How does a nanobody grip a surface that mixes acidic side chains with aromatic and aliphatic ones? It must cover the greasy parts while finding partners for any charges it buries. The target here is a SLAP domain-containing protein from Bacillales.

Target sequence: MMSFFGKRDKGINGRNAIAASNEHDVQAEFVRTSLMFHGDCDITKQEEYVYRFHHQKLPALKPNQISISGVKLTREEEDVIIVAFIRNSLEKAIRFEIVDIMIVDENGCVWAKKAFDLSSLGEIPALSSIVWRFLFEAGDILAESIPDEEWQIAFGWK

Starting nanobody: QVQLVESGGGLVQPGGSLRLSCAASGFTFDTFAVGWFRQDPGKEREFVAALRWDDGITAYADSVKGRFTISRDNAKNTLYLQMNNPKPEDTAVYYCARNDTGWYLRSAKFYSYWGQGTQVTVSS

Predicted structure:
């Protein structure tokens, strides 16, 4: 079941929906996560700097939630690629398998939808984030166009 | 529909050379990474080389550095592996694969699309 739980975070190329936690009345504390890269990462120092900079600018999370926040949307012919942070504010590691990810507008209209097998990510440790790219191919895109400035991410998993 | 088709495998003598090709269809090599892995029977796939398409960054396994060269031909939508001075331990099935993130080039688990492989045999 997919649902929207949060406010989309803004970036240069778009907005994001925060989703997944059913936590409600938490008001007193916000937490931050640390951006990590798995071993053998081939990210350049310049790329790493850019993503750490964008990660630091994200709003703090409530405790005990998972957030996916988009950073960038790129168009390649008929494909769409989004780059997003997956942030884990739980006090334990989490591992994903199949995650449904949607690109939506501010009214919840679905522009793209795809199920991703994220088991290769391995564990995301407690209070940690990872950056990931998500490819939506022509068959995954439902809208005729996706505006650069008004897109958000919705997601769910079981 | 994404497809990767390897070709160019065969028998080669130590010290010779062989060039493998990987033709892609159903996508262009744009912002992705593509690479070569190899596998002995009964073992897991071993990283050989990869190329990140958008900025040309390459990675090589230590065992092949200086002997193998990865390259591309955008007009033919084709990835190559030039195998110079092959050794008997390079004998394996070679697979072409695509990594959708452009990161973590050395680990097979981050590659989502795979070809069917081409056999390379280096005579002893």

The structures and every verdict on binding come from computation, with no experiment behind them. Numbering is sequential along each chain, not an antibody scheme. Each trial makes substitutions in the binder's parent sequence, the best design so far.

## Trial 1

What happens with F32Y, R52K, T101W and R106Y together? Phe32 rests on target Ile81 and Leu135, Arg52 and Arg106 pair with target Glu47 and Asp42 respectively, and Thr101 meets target Trp132 and Arg133.

Predicted binding is reduced. No reliable pose emerges, and the cause cannot be assigned to one substitution.

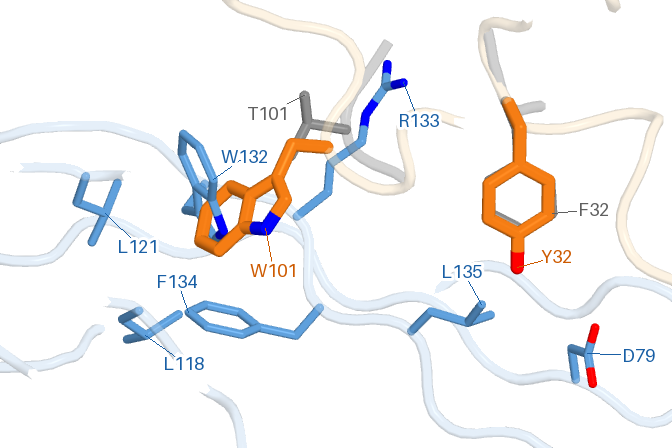
T101W and F32Y on the parent's pose near target Trp132 and Leu135, with old side chains gray, new ones orange and target residues blue. Dashes in these pictures mark polar contacts in a single prediction; a bond that most other predictions lack is treated as absent in the text.

## Trial 2

How does Y104R fare? Tyr104, in CDR3, hydrogen-bonds to the backbone of target His38 and lies against that residue, Cys41 and Trp132.

It is predicted to be advantageous and joins the parent sequence. Arg104 contacts target His38, Asp40 and Trp132, and its charge probably suits this acidic loop. Elsewhere, binder Thr28 and Thr31 gain hydrogen bonds to target Glu76, while binder Asp30 no longer sits close to that like charge.

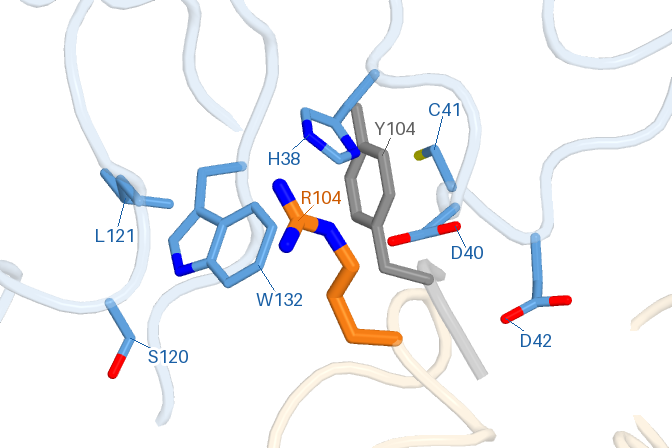
Y104R beside target His38, Asp40 and Trp132.

## Trial 3

What of W103F with K109S? Trp103 nestles among target Cys41, Tyr51, Val131, Trp132 and Arg133, while Lys109 leans on target Ser120.

The pair is far inferior by the score, with no dependable pose. Both side chains shrink, so either might lose useful packing.

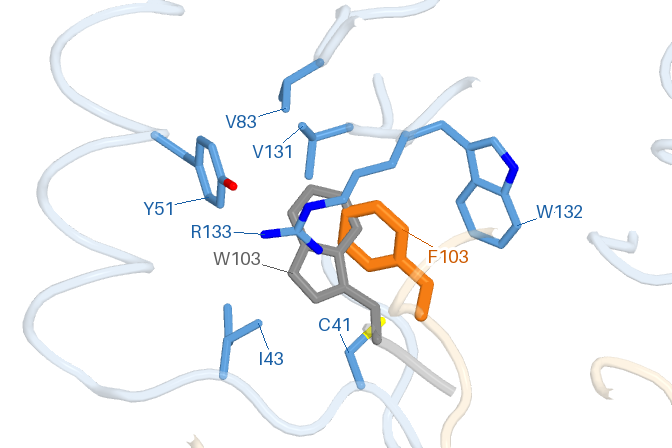
W103F among target Tyr51, Val131 and Trp132.

## Trial 4

What does R52K do alone? Arg52, in CDR2, forms a salt bridge with target Glu47 and hydrogen-bonds to the backbone of target Asp42.

Predicted binding is sharply reduced, and the placement is uncertain. Lysine keeps the charge, so reach or geometry may matter in this parent sequence.

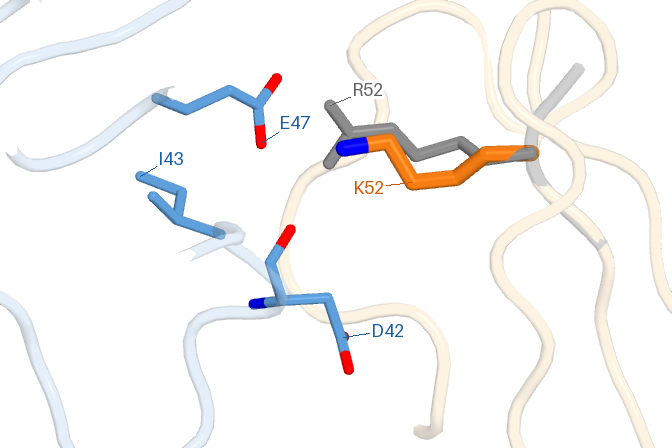
R52K on the parent's pose, near target Asp42 and Glu47.

## Trial 5

How do F27Y and Y113R perform? Phe27 grazes target Glu76, and Tyr113 hydrogen-bonds to target Glu137.

Together they are predicted to be very damaging. Arginine looks a natural partner for glutamate, but without a trustworthy pose the contacts offer no explanation.

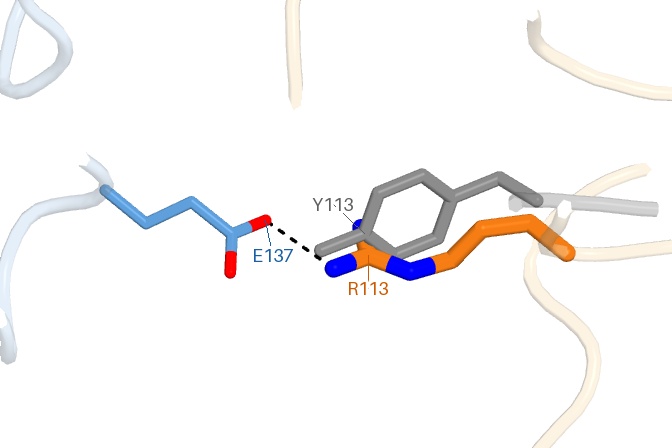
Y113R beside target Glu137.

## Trial 6

What follows from T28V and F110M? Thr28 hydrogen-bonds to target Glu76, and Phe110 covers target Ser120 and Trp132.

By the score, the variant is much inferior, and its pose is unresolved. Losing either the hydroxyl or the flat ring could be responsible.

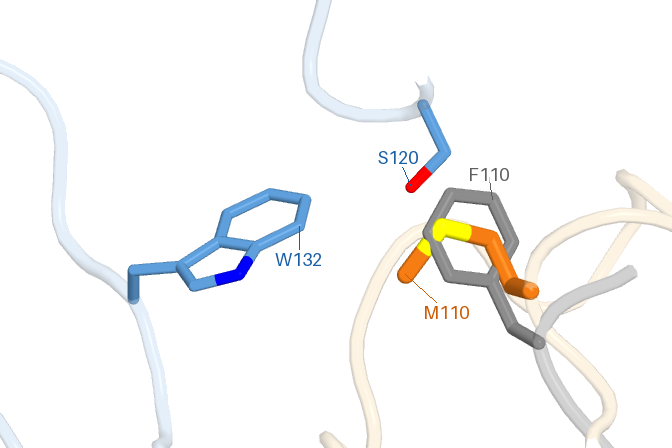
F110M near target Ser120 and Trp132.

## Trial 7

What if R52N, D100K, W103L and R104N arrive together? Arg52 pairs with target Glu47, Asp100 brushes target Leu135, Trp103 fills the hollow by target Tyr51, and Arg104 meets target His38, Asp40 and Trp132.

Predicted binding is greatly reduced, with no credible pose. Removing arginines and an aromatic ring at once may cost both charge pairing and packing.

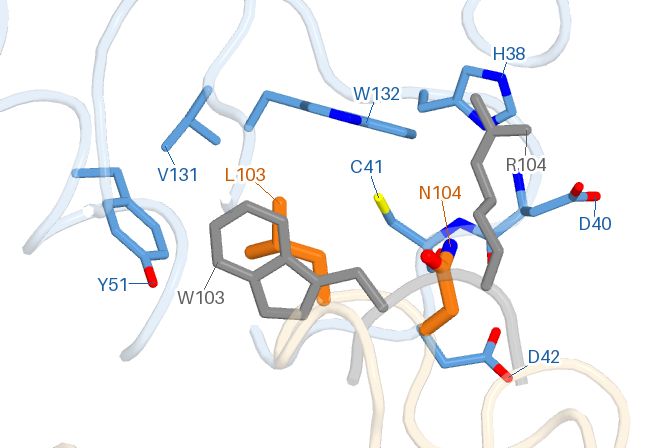
W103L and R104N near target His38, Tyr51 and Trp132.

## Trial 8

Where do F27I and T31V lead? Phe27 only skims target Glu76, whereas Thr31 hydrogen-bonds to it and, through its backbone, to target Arg133.

The combination is predicted to be highly damaging and yields no reliable complex. Valine matches threonine's shape but lacks its hydroxyl, a plausible cause, though F27I may contribute.

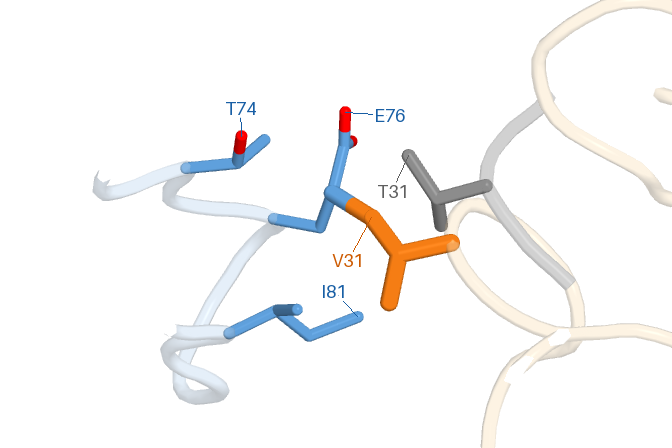
T31V near target Thr74, Glu76 and Ile81.

## Trial 9

How does R52N behave by itself? Arg52 still links target Glu47 and the Asp42 backbone.

It is far inferior by the score, and the pose is doubtful. Short, neutral asparagine cannot form the salt bridge, which likely matters here.

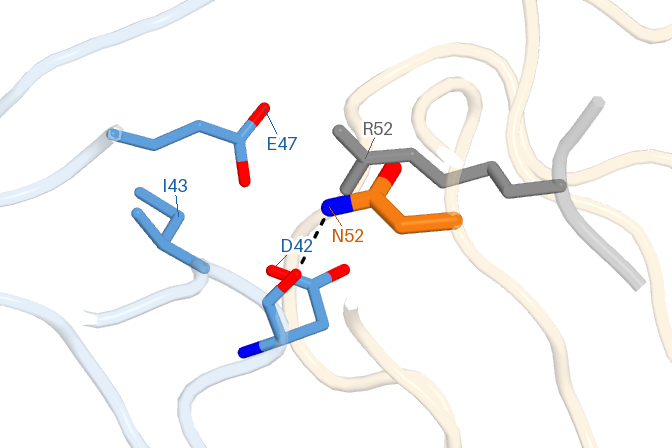
R52N near target Asp42 and Glu47.

## Trial 10

And W103F on its own? Trp103 occupies the hollow by target Tyr51 and Trp132, its backbone bonded to that of target Asp42.

Predicted binding is improved, and the substitution is kept. Phe103 retains the tryptophan's packing partners and adds target Ile43, so the smaller ring may fit better. Binder Arg106 gains a salt bridge with target Asp42, and binder Asp55 no longer crowds target Glu47. This points to K109S, alone or in combination, as the trouble in trial 3.

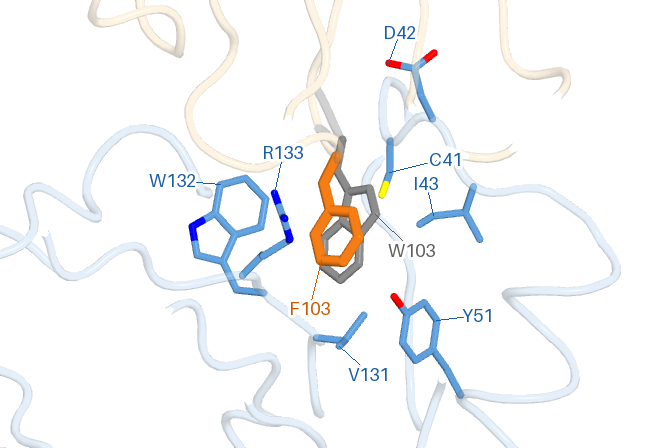
W103F among target Ile43, Tyr51 and Trp132.

## Trial 11

What comes of R104T with Y113D? Arg104 now touches target His38, Trp132 and the Ser120 backbone, while Tyr113 bonds to target Glu137.

Predicted binding is much reduced, leaving no firm pose. Aspartate may repel Glu137, and threonine lacks arginine's reach and charge.

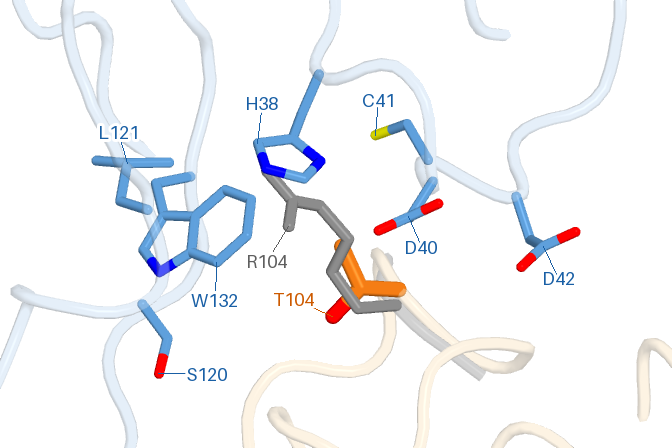
R104T near target His38, Ser120 and Trp132.

## Trial 12

How about T28R, D54N, F103W and R104S? Thr28 bonds to target Glu76, Asp54 has no lasting contact, and Phe103 and Arg104 both lie against target Trp132.

The set is predicted to be severely damaging, with an uncertain pose. It replaces both residues gained so far, which may account for some of the loss.

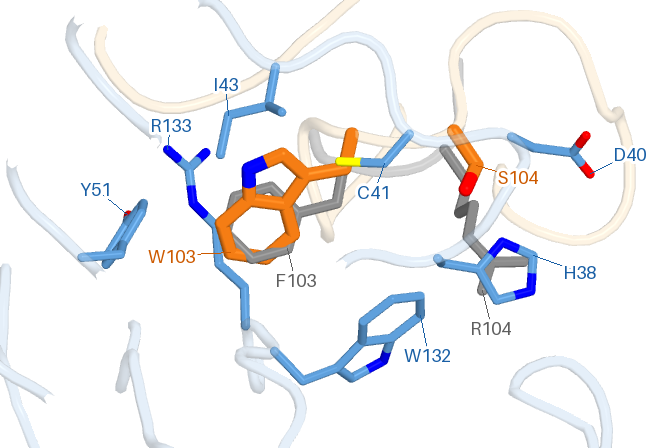
F103W and R104S near target His38, Tyr51 and Trp132.

## Trial 13

What is the effect of G26Y? Gly26, in CDR1, has only glancing contact with target Glu77.

The score ranks it as far inferior, and no dependable pose is found. The contacts do not explain why.

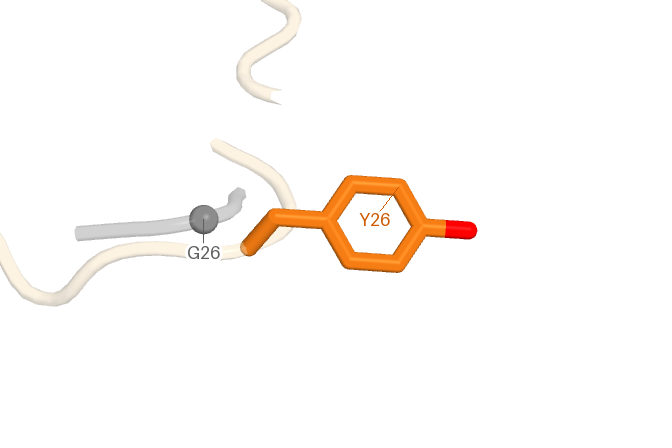
G26Y on the parent's pose, with no target residue close enough to draw.

## Trial 14

What do R52K and Y113K do together? Arg52 holds target Glu47 and Asp42, and Tyr113 bonds to target Glu137.

The pair is superior by the score, and both enter the parent sequence. Lys52 preserves the arginine's interactions, Lys113 forms a salt bridge with target Glu137, and binder Ile57 gains packing on target Ile43. The new charge pair may help, but it is not tested alone. Given trial 4, lysine at 52 seems to depend on the surrounding sequence.

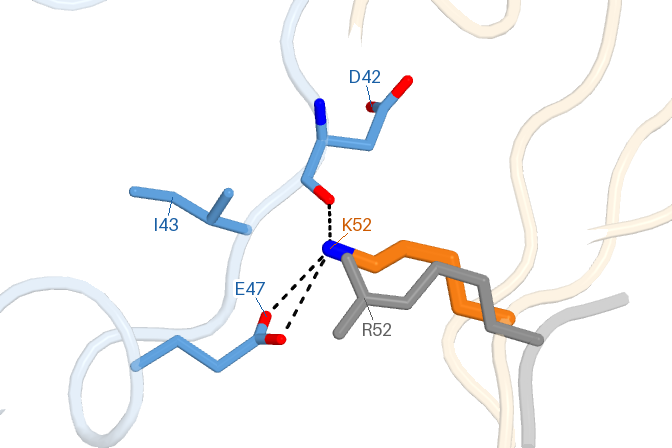
R52K near target Asp42, Ile43 and Glu47.

## Trial 15

How do R98G and R106Y turn out? Arg98 brushes target Leu135, and Arg106 pairs with target Asp42.

They are predicted to be strongly damaging, and no reliable pose results. The salt bridge is forfeited, and glycine might also loosen the base of CDR3.

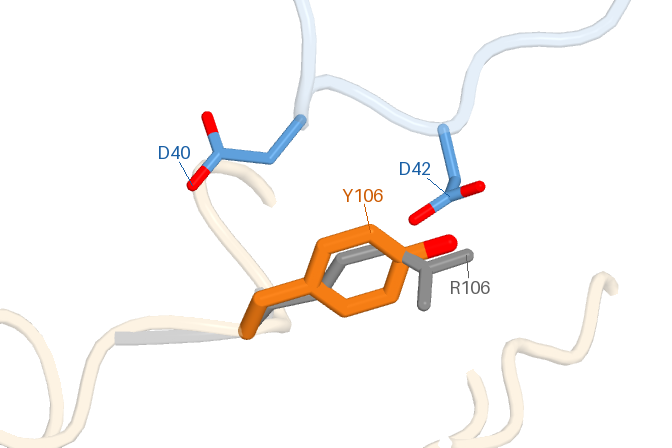
R106Y on the parent's pose, near target Asp40 and Asp42.

## Trial 16

What about G26Y, D55G, N99D and T101I? Gly26 grazes target Glu77, Asp55 is again near target Glu47, and Asn99 has no stable contact. Thr101 packs against target Trp132 and bonds through its backbone to target Arg133.

Predicted binding is improved, and all four are carried forward. Ile101 stays on Trp132 without that backbone bond, Tyr26 hardly meets the target, and Gly55 and Asp99 make no lasting contact. Binder Phe103 loses its packing on target Arg133, and binder Arg104 its packing on target Trp132. Relieved repulsion at 55 and a greasier residue at 101 may outweigh these losses, though neither is isolated. G26Y, harmful alone, is tolerated in this company.

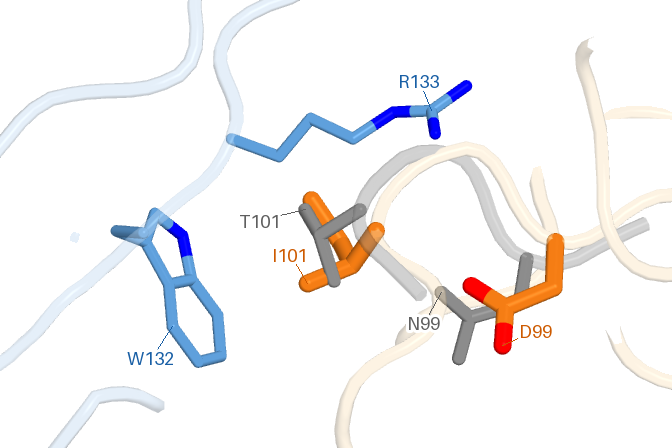
T101I and N99D, with target Trp132 and Arg133.

## Trial 17

What happens with F27P, T28W, F32G and R106Y? Thr28 bonds to target Glu76, and Phe32 covers target Glu76, Ile81 and Leu135. Phe27 and Arg106 lightly touch target Glu76 and Asp42, respectively.

This variant is far inferior by the score. The binder shifts: Pro27 and Trp28 have no steady contact, Gly32 and Tyr106 only graze the target, and Thr31 loses its hold on target Glu76 and Arg133. New contacts from binder Lys52 and Asp54 to target Thr44 apparently cannot replace the CDR1 anchor.

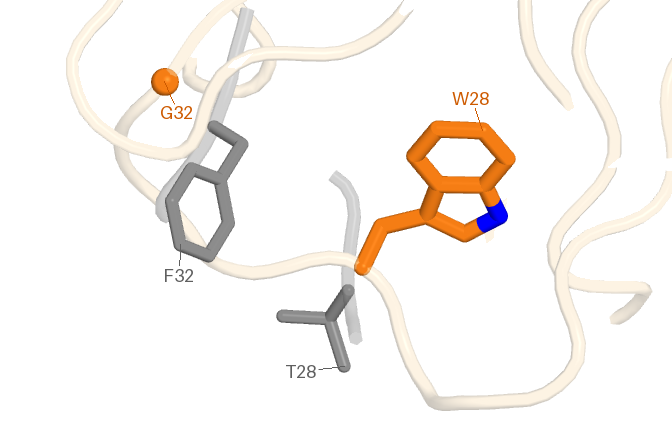
F32G and T28W, with the old binder laid onto the new pose and no target residue close enough to draw.

## What the predictions favor

The best design comes from trial 16 and carries G26Y, R52K, D55G, N99D, T101I, W103F, Y104R and Y113K. It is far superior to the start by the score, with a confidently modelled interface.

Final nanobody: QVQLVESGGGLVQPGGSLRLSCAASYFTFDTFAVGWFRQDPGKEREFVAALKWDGGITAYADSVKGRFTISRDNAKNTLYLQMNNPKPEDTAVYYCARDDIGFRLRSAKFYSKWGQGTQVTVSS

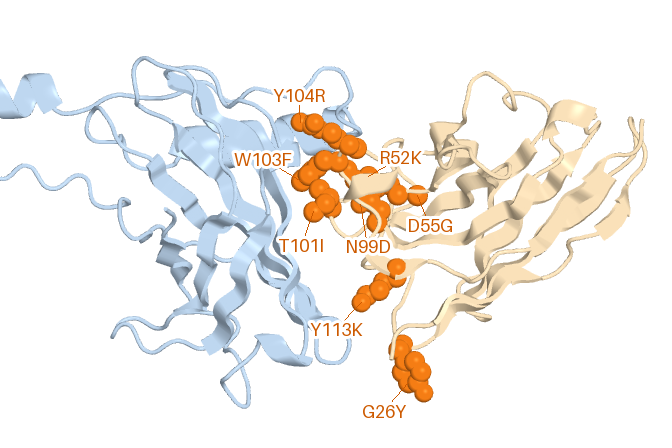
The final complex, with the target pale blue, the binder pale orange and the changed side chains as orange spheres.

The predictions favor a hydrophobic center. Binder Phe103 sits among target Cys41, Ile43, Tyr51, Val131 and Trp132, where it outperforms tryptophan. Binder Ile101 and Phe110 also cover target Trp132, and binder Phe32 covers target Ile81 and Leu135. Backbone hydrogen bonds to target Asp42 and Arg133 fasten this core.

Around it, they favor long, positive binder side chains: at 52 for target Glu47, at 113 for target Glu137, at 104 by target His38, and probably at 109 by target Ser120. Binder threonines at 28 and 31 supply hydroxyls for target Glu76.

They argue against a short neutral residue at 52 and, less directly, against stripping those hydroxyls or placing acids beside the target's glutamates. Even a conservative substitution needs checking in each new parent sequence.